# A minibinder for a cupin type-2 domain-containing protein from the Parcubacteria group

Target sequence: MNIVKTKINHTDARGFIKDILTGVPVDAITLVTFTKGAVRGNHYHNQTVQHDYIVKGSMICRQQKEKGGSIDEAILVAGDVVTHPAGTRHAFKALEEAEMLSCTHGPRQGENFESDVVRLTGEEKLID

Starting design: QYLVVAGARADVAQRLRESPEFREIRRRYREGASSESLARPLARLLERFRASDSDEQVRIPLMQ

Predicted structure:
Amino acid sequence: MNIVKTKINHTDARGFIKDILTGVPVDAITLVTFTKGAVRGNHYHNQTVQHDYIVKGSMICRQQKEKGGSIDEAILVAGDVVTHPAGTRHAFKALEEAEMLSCTHGPRQGENFESDVVRLTGEEKLID
Amino acid sequence: QYLVVAGARADVAQRLRESPEFREIRRRYREGASSESLARPLARLLERFRASDSDEQVRIPLMQ
């Protein structure tokens, strides 16, 4: 699992500037919100690379590179960016009220997001 | 199953692995405690061991 802790570039009397994502293609940005204990994901994308920036709160994230592979777990907090390469199974569970910006790059973004998604079912689910 | 700790240098991660609190969390994992039940204790622990400005991350086995 690849996690980047974002850093403030510059701070002055007006506020601060922080780079979230650099050097990667992005076709869509989606705001995703969680109530406490909410589960999202339990899927993978055939072609889409997904970068998730945690705006607020904290969550459990699980990743599995391939079916039957080892499972990585992390606690994501505000300011973290997690990357899910294409084919990588991922799921989230909010530990508190949370928000993330999901930044995706794929051959067909937006409406094609649902057709690119492969849901995990039964014992293949990463988080219940 | 692995825990991934972002922003942790190897020396900080080693001190985390050796801490009594982390050893207790790993013991509870081995005894079948859910990741959800351990997430808050683990989050509090990781805040105390929060790394400096490192770009490194470590991958720690949770099961032996």

None of these binders was made or tested, and all structures and binding effects are computed predictions.

## The binder's strands

The swaps Y2L, E36L and R40I were predicted to destabilize the complex. The binder's Tyr2 had rested against target Ser70, and its Glu36 had formed a salt bridge with target Lys93. Removing Arg40's positive charge near target Lys36 apparently could not offset those losses, but the candidate had no reliable pose to confirm this.

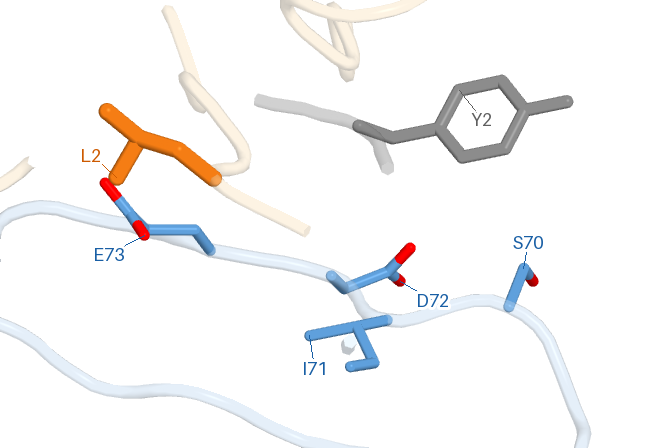
Y2L overlaid on the earlier pose near target Ser70 and Ile71, with the old side chain gray, the new one orange and target residues blue. Throughout, dashed lines are the polar contacts of just the one model drawn; only those that persist from model to model count as bonds in the text.

With V4S and R59E, computed binding went down sharply, and no convincing pose emerged. The binder's Val4 and Arg59 had both leaned on target Asp72, the arginine also forming a salt bridge. Glutamate would put like charges together there, while serine offers less packing surface.

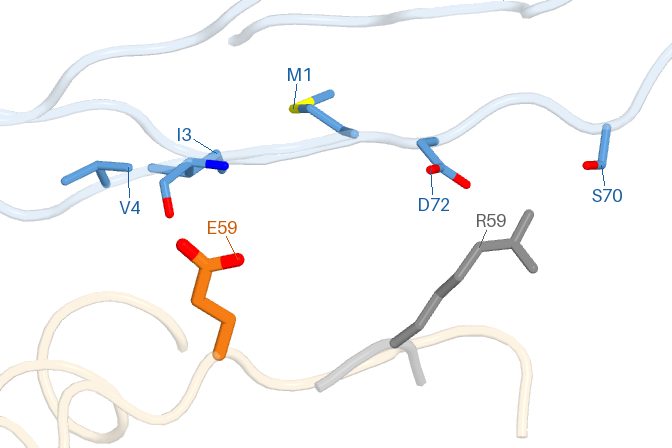
R59E overlaid on the earlier pose near target Ser70 and Asp72.

Pairing Y2L with V4A brought a large predicted loss. The binder's Tyr2 and Val4 had joined their strand to target Ile71 and Glu73 through backbone hydrogen bonds. Smaller side chains could still allow those bonds, so the uncertain placement may reflect poorer packing or a less stable strand.

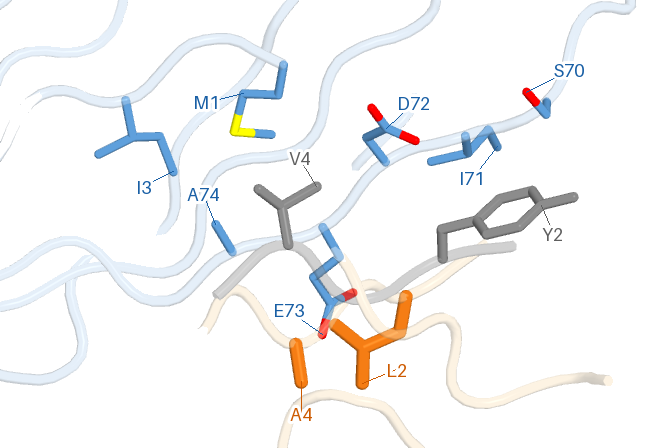
Y2L and V4A overlaid on the earlier pose along target Ser70 to Ala74.

The candidate with V4I and R59E was much less likely to bind, by the model, and could not be placed reliably. Isoleucine preserves valine's greasy, branched character, which made the repeated charge reversal beside target Asp72 the likelier culprit.

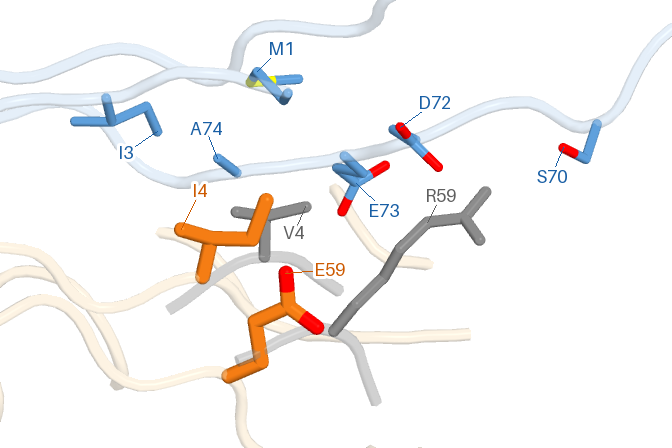
V4I and R59E near target Ser70, Asp72 and Glu73.

## The loops and the third helix

Q1M and S52P improved predicted binding. The binder's Gln1 had hydrogen-bonded to target Glu73, whereas methionine lay against Arg62, Ile71 and Glu73, probably burying more nonpolar surface. In a binder loop, Pro52 grazed target Lys7, where serine had made no lasting contact. Although binder Ala43 loosened from target Ile75, this became the best design so far, with both swaps carried forward.

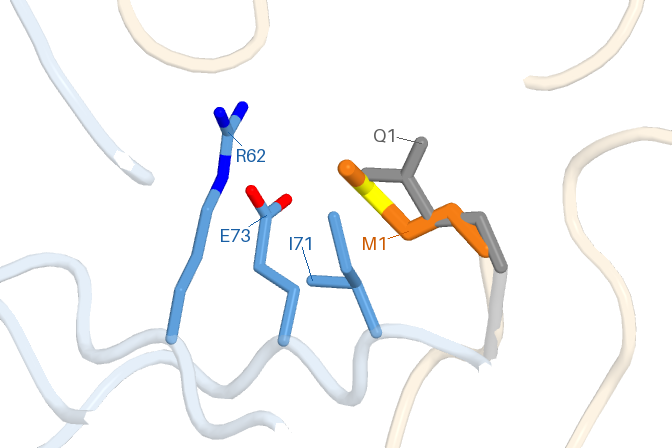
Q1M beside target Arg62, Ile71 and Glu73.

After L46R and S54P, computed binding fell steeply. The binder's Leu46, in the third helix, had made no stable target contact, and its Ser54 only brushed target Lys7. Proline may have distorted the loop, but with no trustworthy pose, the contacts could not explain the result.

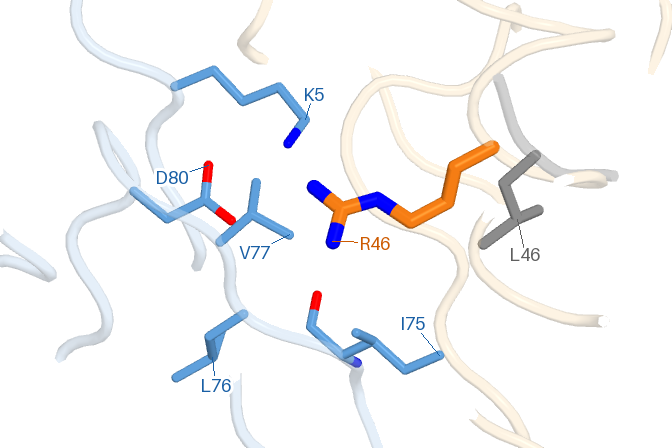
L46R overlaid on the earlier pose near target Lys5, Ile75 and Asp80.

E36D with P52M reduced predicted binding and left the pose unresolved. Aspartate keeps the charge of binder Glu36 but is shorter, so it might struggle to reach target Lys93. Methionine also gave up any loop stiffening that Pro52 had supplied.

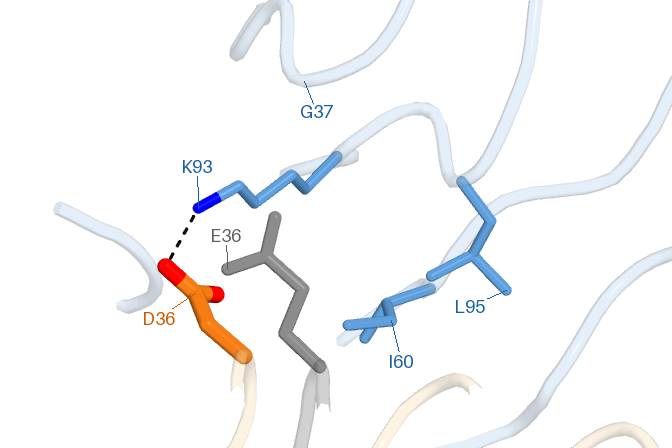
E36D near target Ile60, Lys93 and Leu95.

Together, A39M and L62K were predicted to destabilize the complex severely. The binder's small Ala39 had sat against target Leu95, where methionine might crowd the helix away, while its Leu62 had only skimmed target Glu73. Crowding remained a guess, as no dependable pose was found.

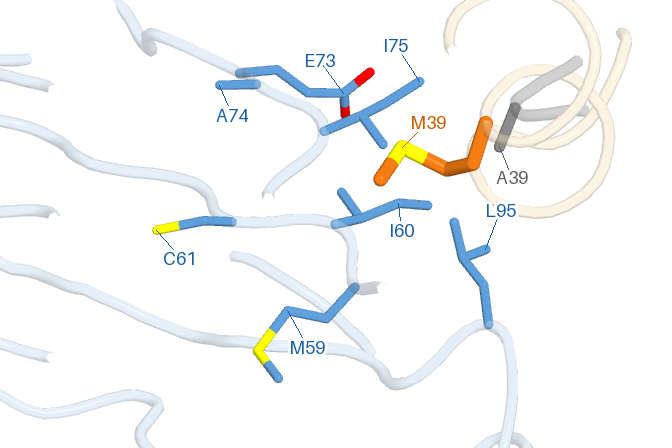
A39M overlaid on the earlier pose near target Ile60, Ile75 and Leu95.

M1Q and L3I gave a large predicted loss, without a settled pose. Restoring glutamine removed the methionine that had covered target Arg62 and Ile71. The binder's Leu3 had hardly met target Glu73, so its contacts said little about isoleucine's part.

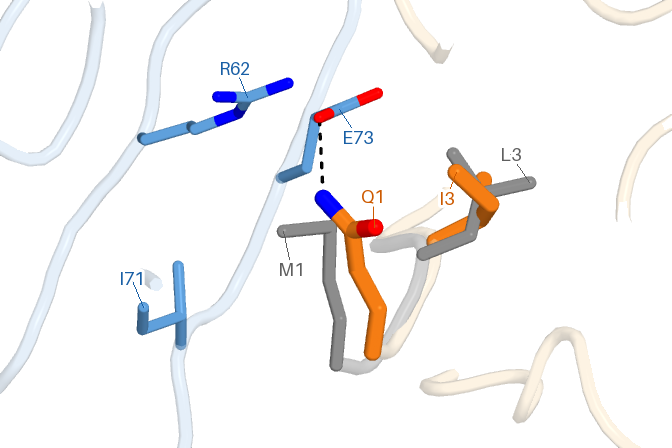
M1Q and L3I near target Arg62, Ile71 and Glu73.

R23K, A43L and L46R produced a predicted gain. The binder's Leu43 packed on target Ile75, which alanine had scarcely reached. Unlike the leucine before it, Arg46 engaged the target, forming a salt bridge with Asp80 and a hydrogen bond to the Ile75 backbone, despite the positive Lys5 nearby. Binder position 23 stayed off the interface. Elsewhere, binder Ser35 gained packing on target Ile60, and binder Ala6 lost it on Lys5.

All three swaps entered the best design so far. The earlier loss with L46R therefore probably came from S54P, unless arginine needed its new companions.

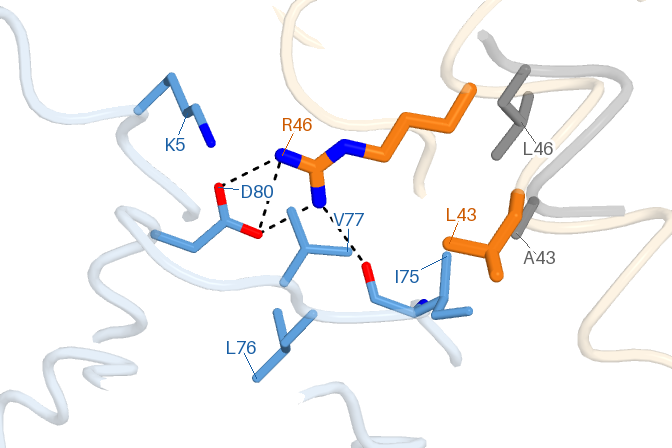
L46R and A43L near target Ile75, Val77 and Asp80.

With L42M and Q57F, the candidate was far less likely to bind, by the model, and its placement was unclear. The binder's Leu42 had packed against target Ile75, and its Gln57 had hydrogen-bonded to the backbone of target Met1 and Ile3. A phenylalanine side chain cannot make those bonds, and flexible methionine may have fitted less snugly than leucine.

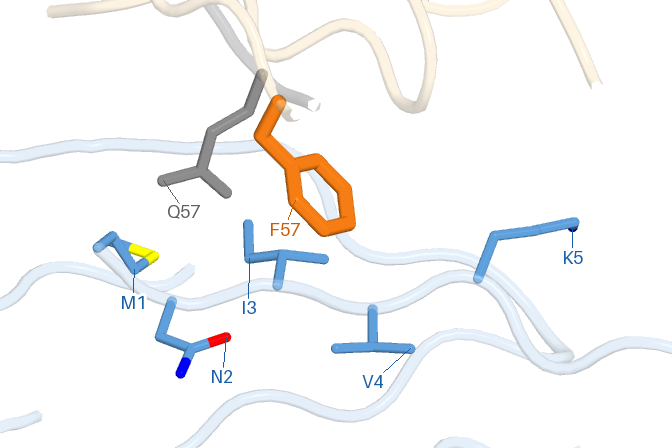
Q57F beside target Met1 to Lys5.

L3P, E36P and R46Y sent computed binding far down, leaving no credible pose. Proline lacks a backbone NH and could have disrupted either the binder's first strand or its third helix. The swaps also removed the charges that had paired binder Glu36 with target Lys93 and binder Arg46 with target Asp80.

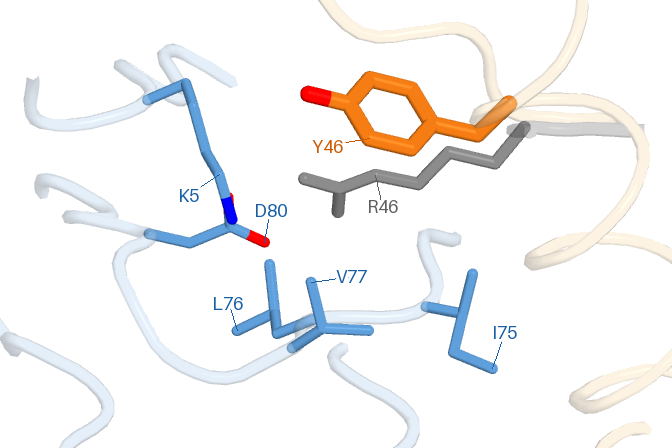
R46Y overlaid on the earlier pose near target Ile75 and Asp80.

For M1Q with R46L, predicted binding was reduced. The binder's Gln1 traded methionine's broad packing for a hydrogen bond to target Glu73, and Leu46 lost arginine's hold on target Asp80 and Ile75. Binder Ser35 also left target Ile60, while binder Ala6 returned to Lys5. This supported keeping Met1 and Arg46 as a pair, without separating their contributions.

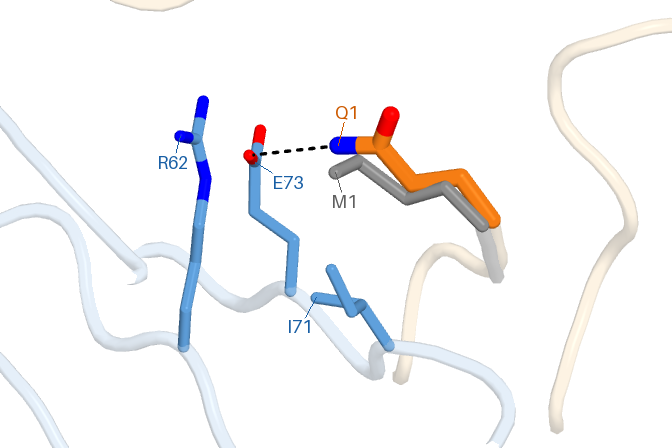
M1Q near target Arg62, Ile71 and Glu73.

L16F and D53N were predicted to destabilize the complex, though the contacts did not show why. Binder position 16, in the first helix, stayed clear of the target, and position 53 only grazed target Lys7 before and after. Weaker attraction to that lysine or altered packing within the binder could have contributed.

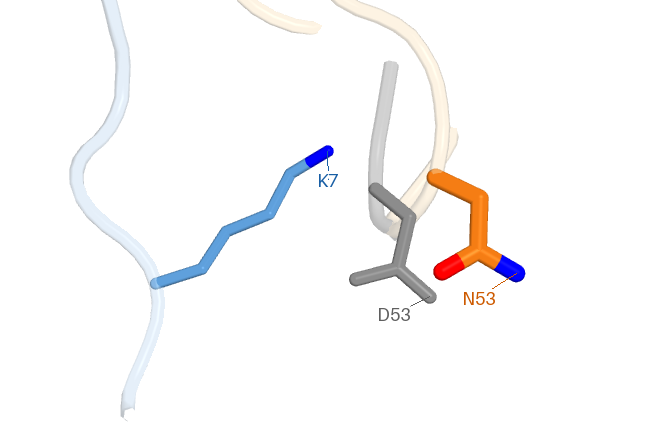
D53N near target Lys7.

## The strands near the target's N-terminus

Combining A6Y and R59H led to a large predicted loss. The binder's Tyr6 kept alanine's contact with target Ile3 and added hydrogen bonds to Asp80 and the Ile75 backbone. His59, however, bonded to the target's Met1 backbone, giving up arginine's links to Ser70 and Asp72. Along the helix, binder Leu42 left target Ile75, while Ala39 reached it and Leu43 reached Val77. The new contacts apparently could not repay the lost salt bridge, although tyrosine's bulk may itself have hurt.

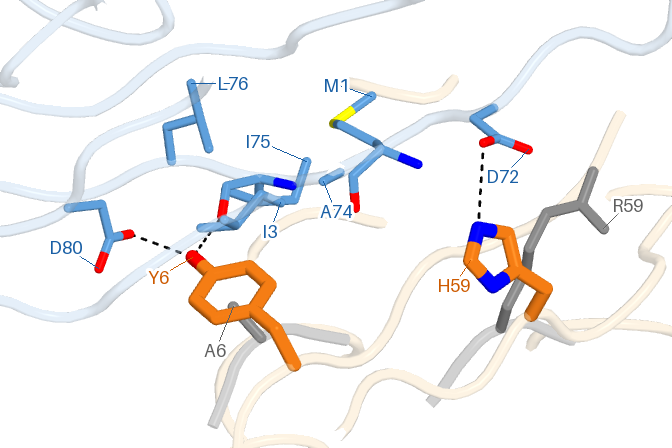
A6Y and R59H near target Met1, Ile3, Asp72 and Asp80.

With L3V and A6P, computed binding went up, and both swaps were kept. Their own contacts were unchanged: binder Val3 just touched target Glu73, and Pro6 packed on target Ile3. New packing appeared elsewhere, with binder Tyr2 on target Asp72, Glu36 on Ile60 and Ala39 on Ile75. Valine's preference for strands and proline's rigidity may have helped seat the binder.

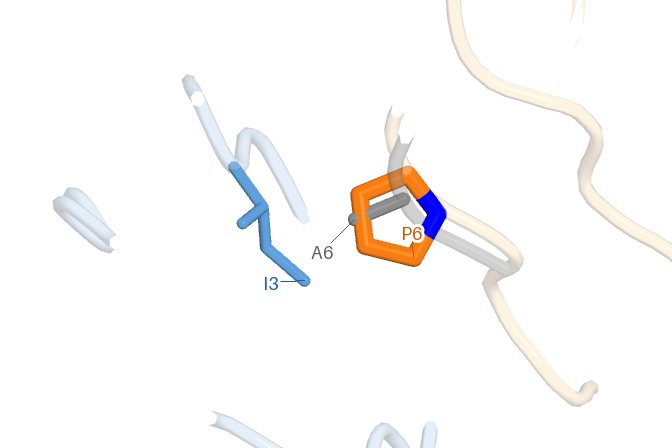
A6P beside target Ile3.

## What this target wants

The best design overall carried Q1M, L3V, A6P, R23K, A43L, L46R and S52P. Its interface was modelled with confidence, and its predicted binding was greatly improved over the start.

Final design: MYVVVPGARADVAQRLRESPEFKEIRRRYREGASSESLARPLLRLRERFRAPDSDEQVRIPLMQ

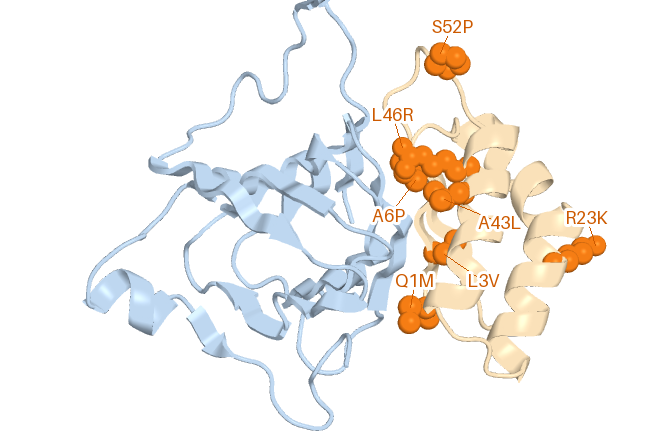
The whole final complex, with the target pale blue, the binder pale orange and side chains that differ from the start as orange spheres.

The predictions favored a binder strand paired with target Ile71 and Glu73, carrying methionine at position 1, tyrosine at 2, valine at 3 and 4, and compact proline at 6. On the third helix, they favored small Ala39 and nonpolar Leu42 and Leu43 over the patch formed by target Ile75, Val77 and Leu95.

Around this packing, the favored design placed long, complementary charges: binder Glu36 at target Lys93, Arg46 at Asp80 and Arg59 at Asp72. Binder Asp55 paired with target Lys7, polar Ser35 bonded to Arg62 and Glu73, and Gln57 held the target's N-terminal backbone.

The predictions argued against removing, shortening or reversing the charges at binder positions 36, 46 and 59, shrinking Tyr2 or Val4, adding bulk at 39 or 57, and placing proline at 3, 36 or 54. Since every candidate combined swaps, each single-position preference remains an inference.